Editing a nanobody against a Rhodobacterales metallophosphoesterase

The target is a metallophosphoesterase from Rhodobacterales, possibly one domain of it: MQKIVVFTDIHFVPEGETIIGLDPAARFAQGLAHAQKHHPDAARIVITGDLTHHGTDPEYRRLQAALADVQIPVSLMLGNHDRRGPFRSVFTDAPQTPEGFV

The starting nanobody, numbered sequentially along its chain, is: QVQLQESGGGLVQAGESLRLSCAASGGTSSINIMGWFRQAPGKEREFVASIRLSTGEKYAMDFVKGRFTISRDNSKNTLYLQMNSLKPEDTAVYYCAAKTYTLISDTLYINPYWGQGTQVTVSS

Modelled complex:
């Protein structure tokens, strides 16, 4: 049996913004740290639903940075608010100076 | 699958230098970024430095900046970490790491790969 950890609708926003007084990146970081500490044997972390709130480059860069030190394989799946162009630009197409292991 | 093999660790005195090597094989054309991590006894594994293979862009944490230099050879199959002015607090197991990014049907697969580590011990 394979263990899979699932996060859904993480809704990253630009740095300094919140959704209903909460920073989605901070909430995700807490969940991710918990998953890695208590489920290091997970076969994969699946992140689905809406990854970002606006589908913008800064939001995807922030998500990429949050995943920098993850030691478990990750799958990112786009949701309704995500934009394919900015997503591909940040994660696959455009060179950028990495901060951390991204 | 990507395979990573570290070498070059050892015992040195404070102030001395070491050069770590990491040989990569198996599916290496898909690697987006390579880097070095370290883990001291009783501490969490920590990121040290990285290089993006497509651009050659390098990043190093402040605690090693100016002392450690990440690089790769012309074939891009071997990653190096030049470690100068070593301190006892640099004592750790050093791990080579690689990460692949694969986009299939709007799903991005991010897969990390790790070497088995090489011991670096710096005596005062």
């Amino acid at each position: 049996m394979q263990k899979i950890v699932v996060f859904t609708d993480i809704h990253f926003v630009p740095e300094g913004e919140t959704i209903i007084g909460l920073d989605p990146a901070a909430r995700f970081a807490q969940g991710l740290a918990h998953a890695q500490k208590h489920h290091p044997d997970a076969a994969r972390i699946v992140i689905t639903g809406d990854l970002t709130h606006h589908g913008t480059d800064p939001e995807y860069r922030r998500l990429q940075a949050a995943l920098a030190d993850v030691q478990i394989p990750v799958s990112l799946m786009l949701g309704n608010h995500d934009r394919r162009g900015p997503f591909r630009s940040v994660f696959t197409d455009a060179p950028q100076t990495p901060e951390g292991f991204v | 699958q990507v395979q990573l093999q570290e070498s070059g660790g050892g015992l040195v005195q404070a102030g001395e230098s070491l050069r770590l090597s990491c040989a990569a094989s198996g599916g290496t054309s898909s690697i987006n970024i390579m880097g070095w991590f370290r883990q001291a006894p009783g501490k969490e594994r920590e990121f040290v430095a990285s290089i993006r293979l497509s651009t050659g862009e390098k990043y190093a944490m402040d605690f090693v900046k100016g002392r450690f230099t990440i690089s790769r050879d012309n074939s891009k199959n071997t990653l190096y970490l030049q470690m100068n002015s070593l301190k006892p607090e640099d004592t750790a197991v050093y791990y080579c790491a690689a990460k692949t990014y694969t986009l299939i049907s709007d799903t991005l697969y991010i897969n990390p790969y790790w070497g088995q580590g090489t011991q670096v011990t710096v005596s005062s």

Every structure and outcome here is a computed prediction, and none rests on a binding measurement.

The first mutant is T55S+N111D. The binder's T55, in CDR2, rests on target P95, and N111, in CDR3, hydrogen-bonds to target R44. Is the mutant a tighter or a looser binder than the starting design?

Result: Tighter, as predicted, so it becomes the incumbent, the design that later edits build on. D111 forms a salt bridge with target R44, while S55 has no lasting partner and the binder's I33, S50 and Y59 lose contacts with target P98 or G100. The new charge pair is the likely gain, though neither edit is tested alone.

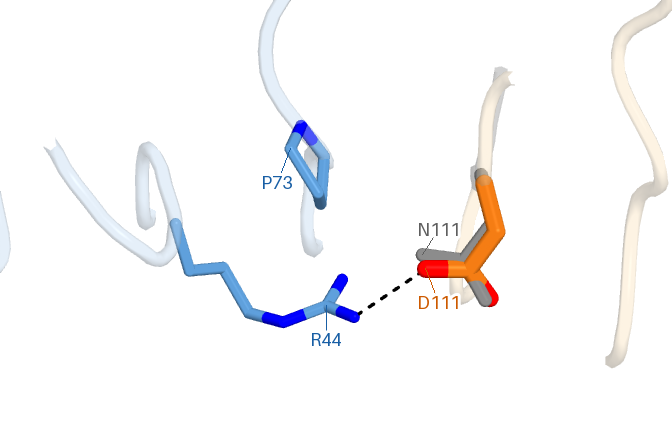
N111D is shown near target R44 and P73, with the old side chain gray, the new one orange and target residues blue. These views use one predicted model apiece and draw its polar contacts as dashes; some don't hold up in repeat predictions, and the text doesn't count them.

In CDR3, L103 lies against target R88. Is L103M a help, a hindrance or neither?

Result: Neither, in the model, and the incumbent stays. M103 touches target F87 instead, apparently trading one nonpolar contact for another of similar worth.

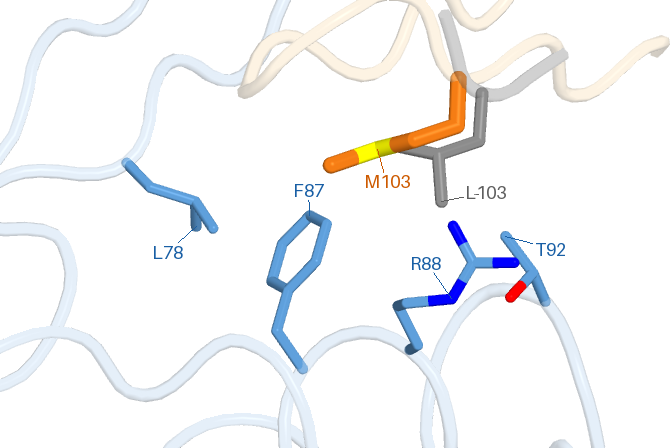
L103M is shown with target L78, F87, R88 and T92.

Y59L+Y101P replaces two tyrosines. Y59, in CDR2, grazes target Q64 and A65, and Y101, in CDR3, leans on target F91. What happens to binding strength?

Result: Predicted strength falls sharply, and the mutant cannot be placed reliably on the target. Proline removes an aromatic contact and constrains the CDR3 backbone, which may be the trouble, but Y59L could share the blame.

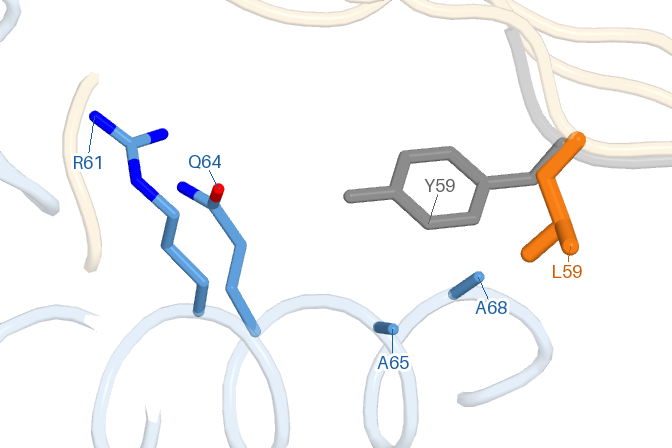
Y59L, overlaid on the incumbent's pose, is shown with target R61, Q64, A65 and A68.

Next comes R52D+Y109H. In CDR2, R52 hydrogen-bonds to target Q64 and the backbone of target V90, and forms a salt bridge with target D93. In CDR3, Y109 brushes target R44, V74 and S75. Which binds more strongly, mutant or incumbent?

Result: The incumbent is predicted to. D52 only skims target P95 and Q96, and H109 hydrogen-bonds to target S75. The binder's K99 gains contact with target V102, but its I110 loses target L76. This mutant alone cannot show which edit is costly.

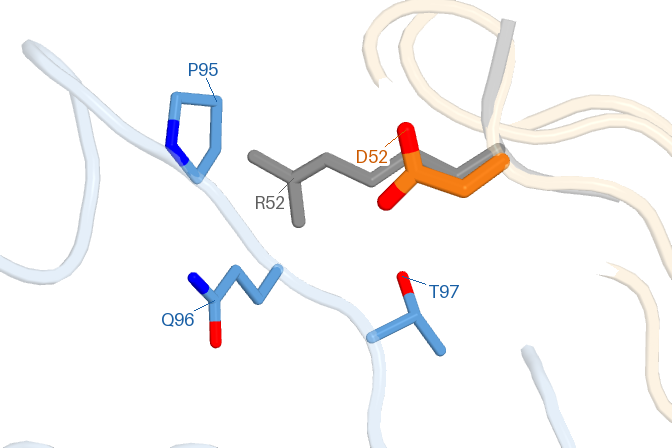
R52D is shown near target P95, Q96 and T97, with the old binder overlaid on the new pose.

Now R52D is made alone, again replacing the arginine that reaches target Q64, V90 and D93. Does it raise binding?

Result: It does in the prediction, and this mutant becomes the incumbent. The pose shifts: D52 keeps only the hydrogen bond to target Q64, the binder's Y101 gains one to the same glutamine, and its P112 leaves target I72. The shorter side chain may permit a better seating that outweighs the lost salt bridge. The comparison also points to Y109H as the previous mutant's liability.

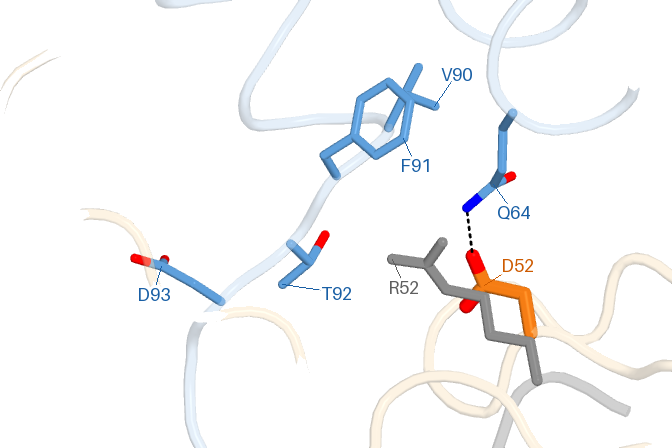
R52D is shown with target Q64, V90, F91, T92 and D93.

D52Y+L103I alters the aspartate bonded to target Q64 and the leucine beside target R88. Is this a tighter or a looser binder?

Result: Much looser, by prediction. I103 still meets target R88, but Y52 lies at target P95 and V102 in a shifted pose. The binder's framework residues F37 and R45 lose contacts at target D69 and Q71, while its I33, F37 and F47 find target G100 or F101. The bulky tyrosine may force this move, although its effect is not isolated.

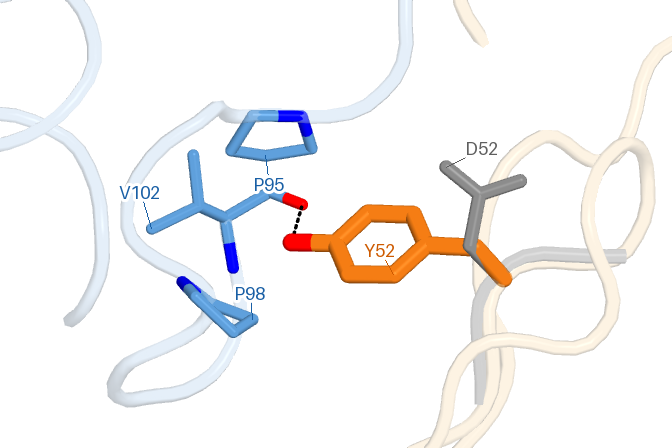
D52Y is shown near target P95, P98 and V102, with the old binder overlaid on the new pose.

In S55D+L103A, the CDR2 serine just reaches target R61 and the CDR3 leucine rests on target R88. Is the pair a help or a hindrance?

Result: A large predicted hindrance. D55 finds no regular partner, A103 merely grazes target P73, and the pose moves, costing the binder's F37 and R45 their contacts with target D69 and Q71, respectively. Alanine may be too small for a site that accepts leucine or methionine, or the added charge may be unwelcome.

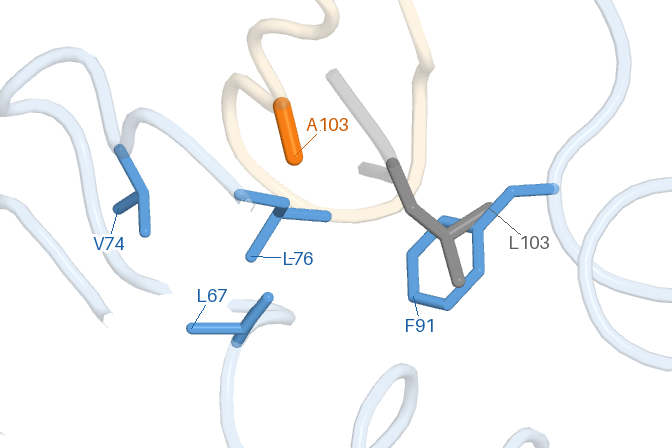
L103A is shown with target L67, V74, L76 and F91, the old binder overlaid on the new pose.

The binder's L108, in CDR3, pairs its backbone with target L76 and nestles its side chain against target L76, F87 and F91. How does L108E affect binding strength?

Result: Expected strength drops steeply, and no dependable pose emerges. Burying a carboxylate among leucine and phenylalanines means stripping its water with nothing in return, which probably explains the loss.

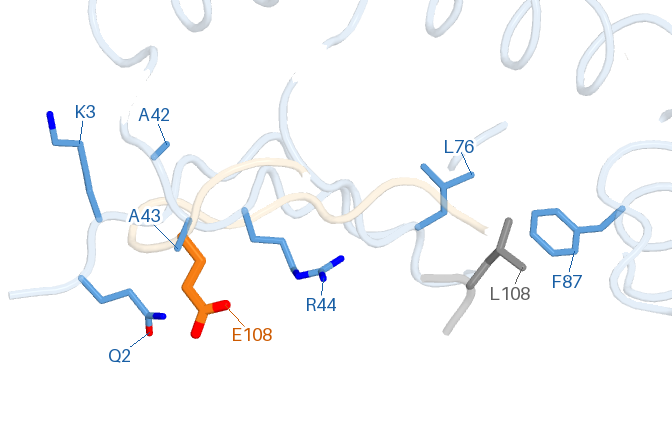
L108E, overlaid on the incumbent's pose, is shown with target residues including R44, L76 and F87.

L53V+P112I changes a CDR2 leucine with no regular target partner and a CDR3 proline that sits on target P73. Does the mutant or the incumbent bind more strongly?

Result: They look equivalent in the model, so the incumbent stays. V53 remains unengaged, and I112 spreads over target V70, Q71 and I72. The binder's D52 loses target Q64, and its K99 swaps a hydrogen bond from the backbone of target V70 to that of A68. Gains and losses seem to cancel.

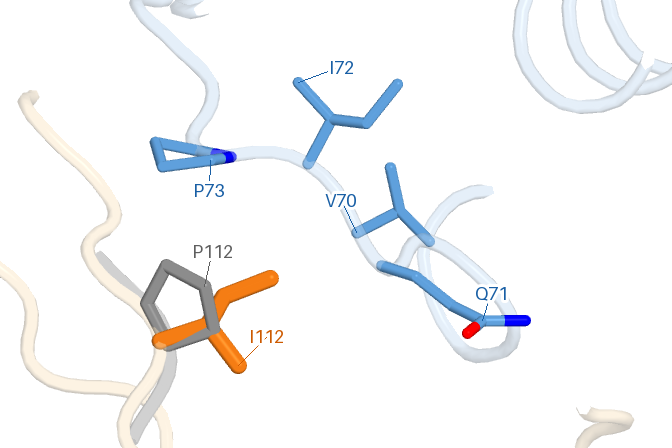
P112I is shown with target V70, Q71, I72 and P73.

Y101N+L108F edits the tyrosine that engages target Q64 and F91, along with the leucine set against target L76, F87 and F91. Does it raise binding?

Result: It doesn't; predicted binding is far lower, and the placement is uncertain. Asparagine gives up the ring contact, and phenylalanine may be too large for the leucine's space. Either could be responsible.

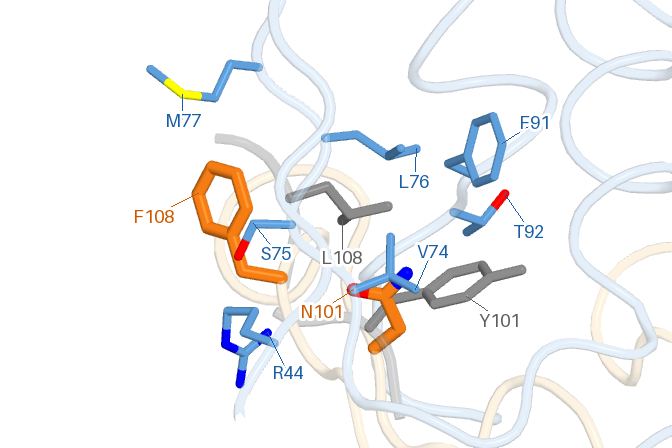
L108F and Y101N, overlaid on the incumbent's pose, are shown with target residues including V74, L76, M77 and F91.

In CDR2, S50 makes slight contact with target A68. Is S50Q tighter or looser than the incumbent?

Result: Neither; predicted affinity about matches, and the edit is not kept. Q50 sits more fully against target A68 and the binder's K99 bonds to that residue's backbone, but its Y59 loses a hydrogen bond to target Q64. There seems to be room here, with little to gain.

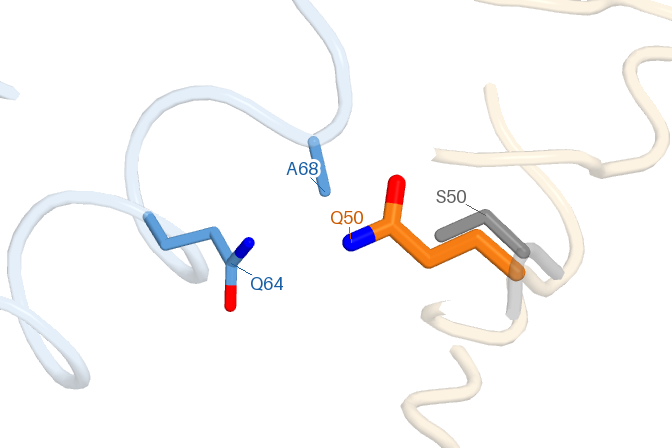
S50Q is shown with target Q64 and A68.

I110P+P112G lies in CDR3. I110 pairs its backbone with target V74 and touches target V74 and L76, while P112 rests on target P73. Is it a help or a hindrance?

Result: A severe hindrance in the prediction, with no trustworthy pose. Proline has no amide hydrogen to offer the target's strand, and glycine adds flexibility while removing a side chain. Both could undermine the pairing.

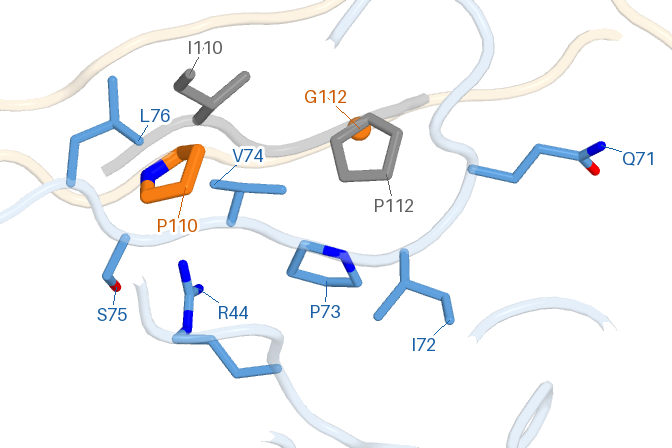
I110P and P112G, overlaid on the incumbent's pose, are shown with target R44 and Q71 through L76.

S54A+D106N combines an unengaged CDR2 serine with a CDR3 aspartate that has a backbone hydrogen bond to target L78 and a salt bridge to target R84. What is the effect on binding strength?

Result: Computed strength is essentially unchanged, and the incumbent stays. A54 has no partner either. N106 keeps the backbone bond and hydrogen-bonds to target R84, as the backbone of the binder's S105 now does too. Neutral hydrogen bonds appear able to replace this charge pair.

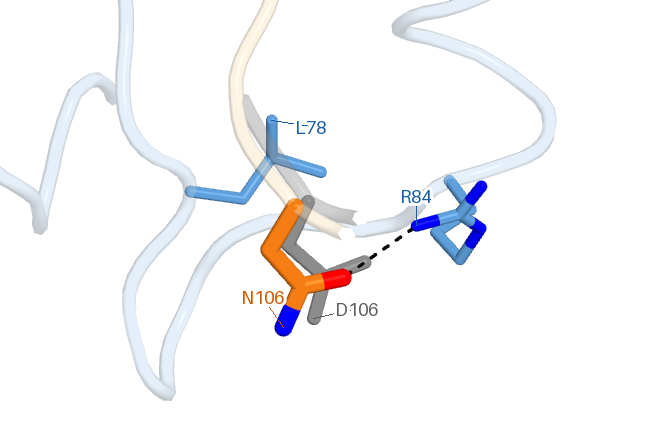
D106N is shown with target L78 and R84.

S50V+I110M replaces the serine near target A68 and the isoleucine lying along target V74 and L76. Which binds more strongly, mutant or incumbent?

Result: The incumbent, by a wide predicted margin, and the mutant's pose is unresolved. Since position 50 accepts glutamine, suspicion falls on methionine, which lacks isoleucine's strand-favoring branched shape. Valine at 50 is not cleared, however.

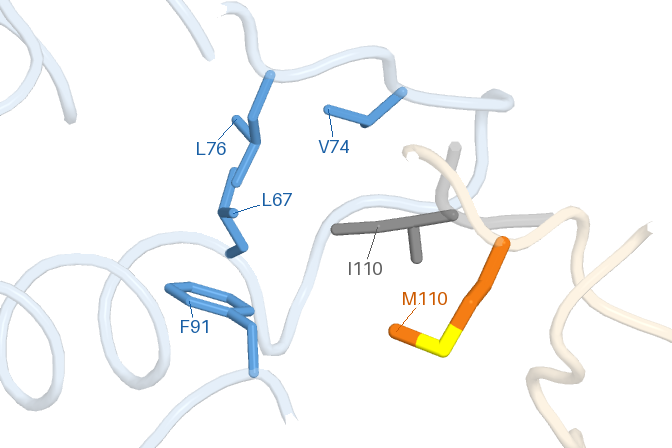
I110M, overlaid on the incumbent's pose, is shown with target L67, V74, L76 and F91.

Y109W+I110E edits the tyrosine skirting target R44, V74 and S75, and the isoleucine against target V74 and L76. Does it raise binding?

Result: No; modelled binding is much weaker, with no credible placement. Glutamate brings charge to a nonpolar surface, a plausible cause, though the larger tryptophan may also interfere.

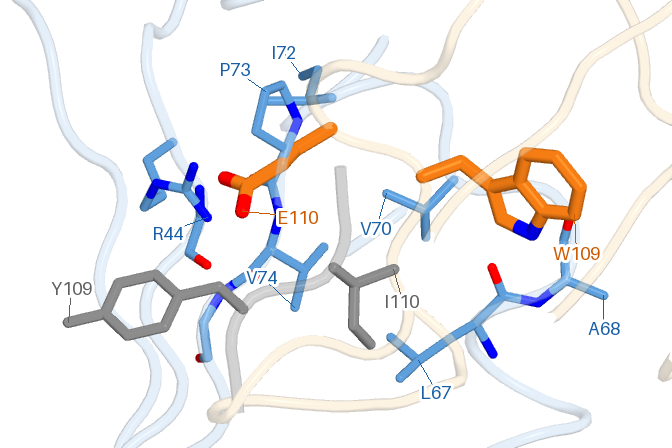
I110E and Y109W, overlaid on the incumbent's pose, are shown with target residues including R44, L67, V74 and S75.

L108K puts lysine in place of the leucine that meets target L76, F87 and F91. Is the mutant tighter or looser?

Result: Far looser, in the prediction, and it cannot be positioned with confidence. With glutamate also failing here, the site seems to reject charge of either sign.

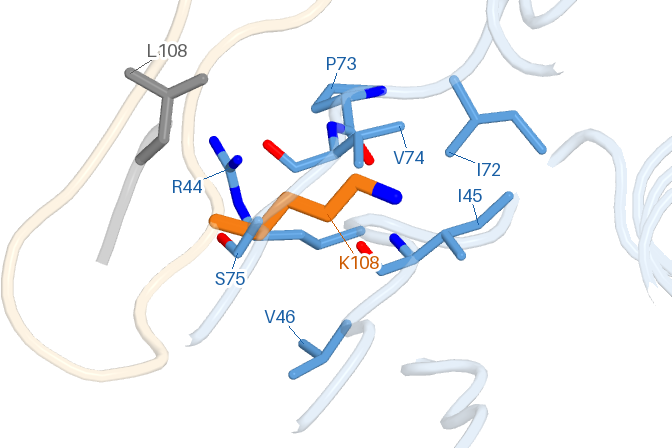
L108K, overlaid on the incumbent's pose, is shown with target residues including R44, V74 and S75.

G56E+Y109D changes a CDR2 glycine with no lasting target contact and the tyrosine lightly touching target R44, V74 and S75. Is it a help or a hindrance?

Result: A major predicted hindrance, leaving the pose undetermined. The old contacts are too slight to explain it. Tyrosine may support the shape of CDR3, or CDR2 may need glycine's flexibility.

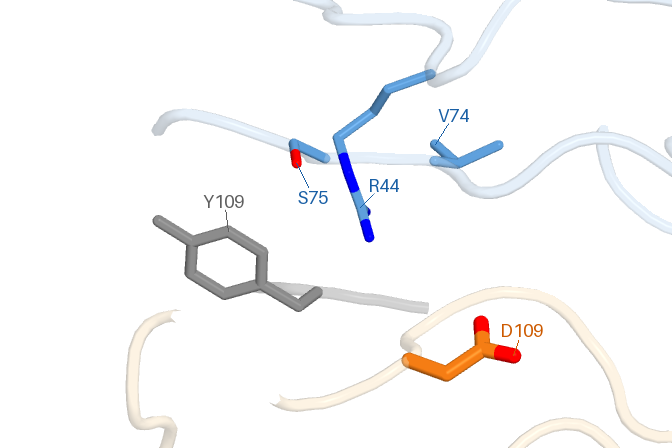
Y109D, overlaid on the incumbent's pose, is shown with target R44, V74 and S75.

In L53I+T107G, the CDR2 leucine has no regular partner and the CDR3 threonine lies on target M77. How does binding strength respond?

Result: It is predicted to decrease greatly. I53 stays unengaged, and G107 only skims target L76, M77, L78 and F87. The pose shifts, taking the binder's F37 from target D69 and Q71 to F101 and breaking the backbone bond from its R45 to target Q71. As position 53 tolerated valine in an earlier pair, glycine loosening the paired strand is the likelier cause.

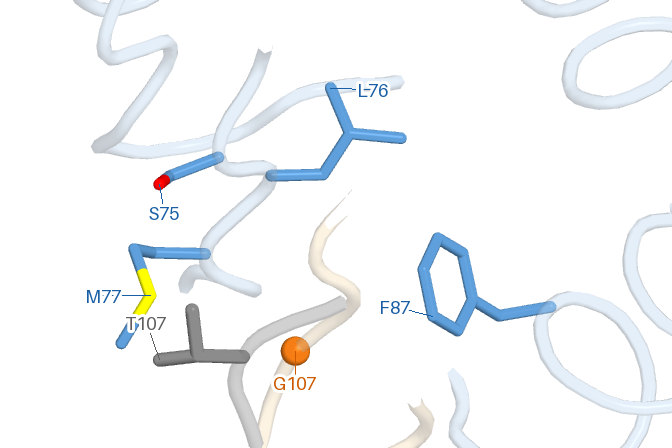
T107G is shown with target S75, L76, M77 and F87.

The best design carries R52D+T55S+N111D. It is predicted to bind far better than the start, and its interface is modelled with confidence: QVQLQESGGGLVQAGESLRLSCAASGGTSSINIMGWFRQAPGKEREFVASIDLSSGEKYAMDFVKGRFTISRDNSKNTLYLQMNSLKPEDTAVYYCAAKTYTLISDTLYIDPYWGQGTQVTVSS

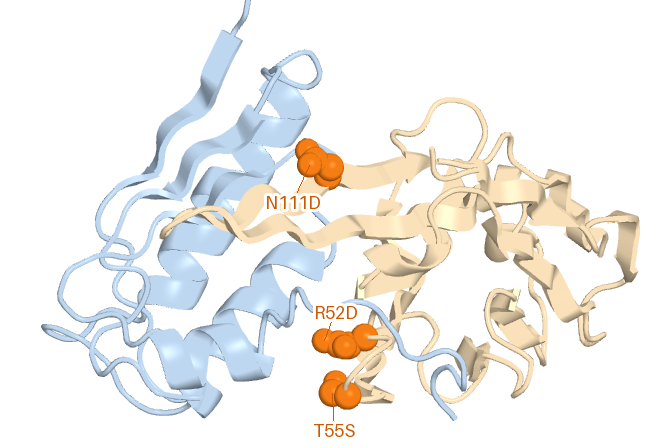
The final complex shows the target in pale blue, the binder in pale orange and the side chains that differ from the start as orange spheres.

The predictions favor a binder whose CDR3 runs along the target's V74 to L78 stretch, with backbone hydrogen bonds from binder positions 106, 108 and 110. They favor leucine at 108 against target L76, F87 and F91, isoleucine at 110 against target V74 and L76, and threonine at 107 on target M77. Around this core they favor aspartate at 111 for target R44, aspartate or asparagine at 106 for target R84, leucine or methionine at 103, and tyrosine at 101 and 109. Aspartate at 52 joins the binder's Y59 and Y101 at target Q64, while its framework F37, R45, F47 and W114 cover target A68, D69 and Q71.

The clearest thing to avoid is charge at binder position 108. On the weaker evidence of paired edits, the predictions also disfavor proline or glycine substitutions in CDR3, phenylalanine at 108, replacing Y109 or I110, and a bulky aromatic at 52.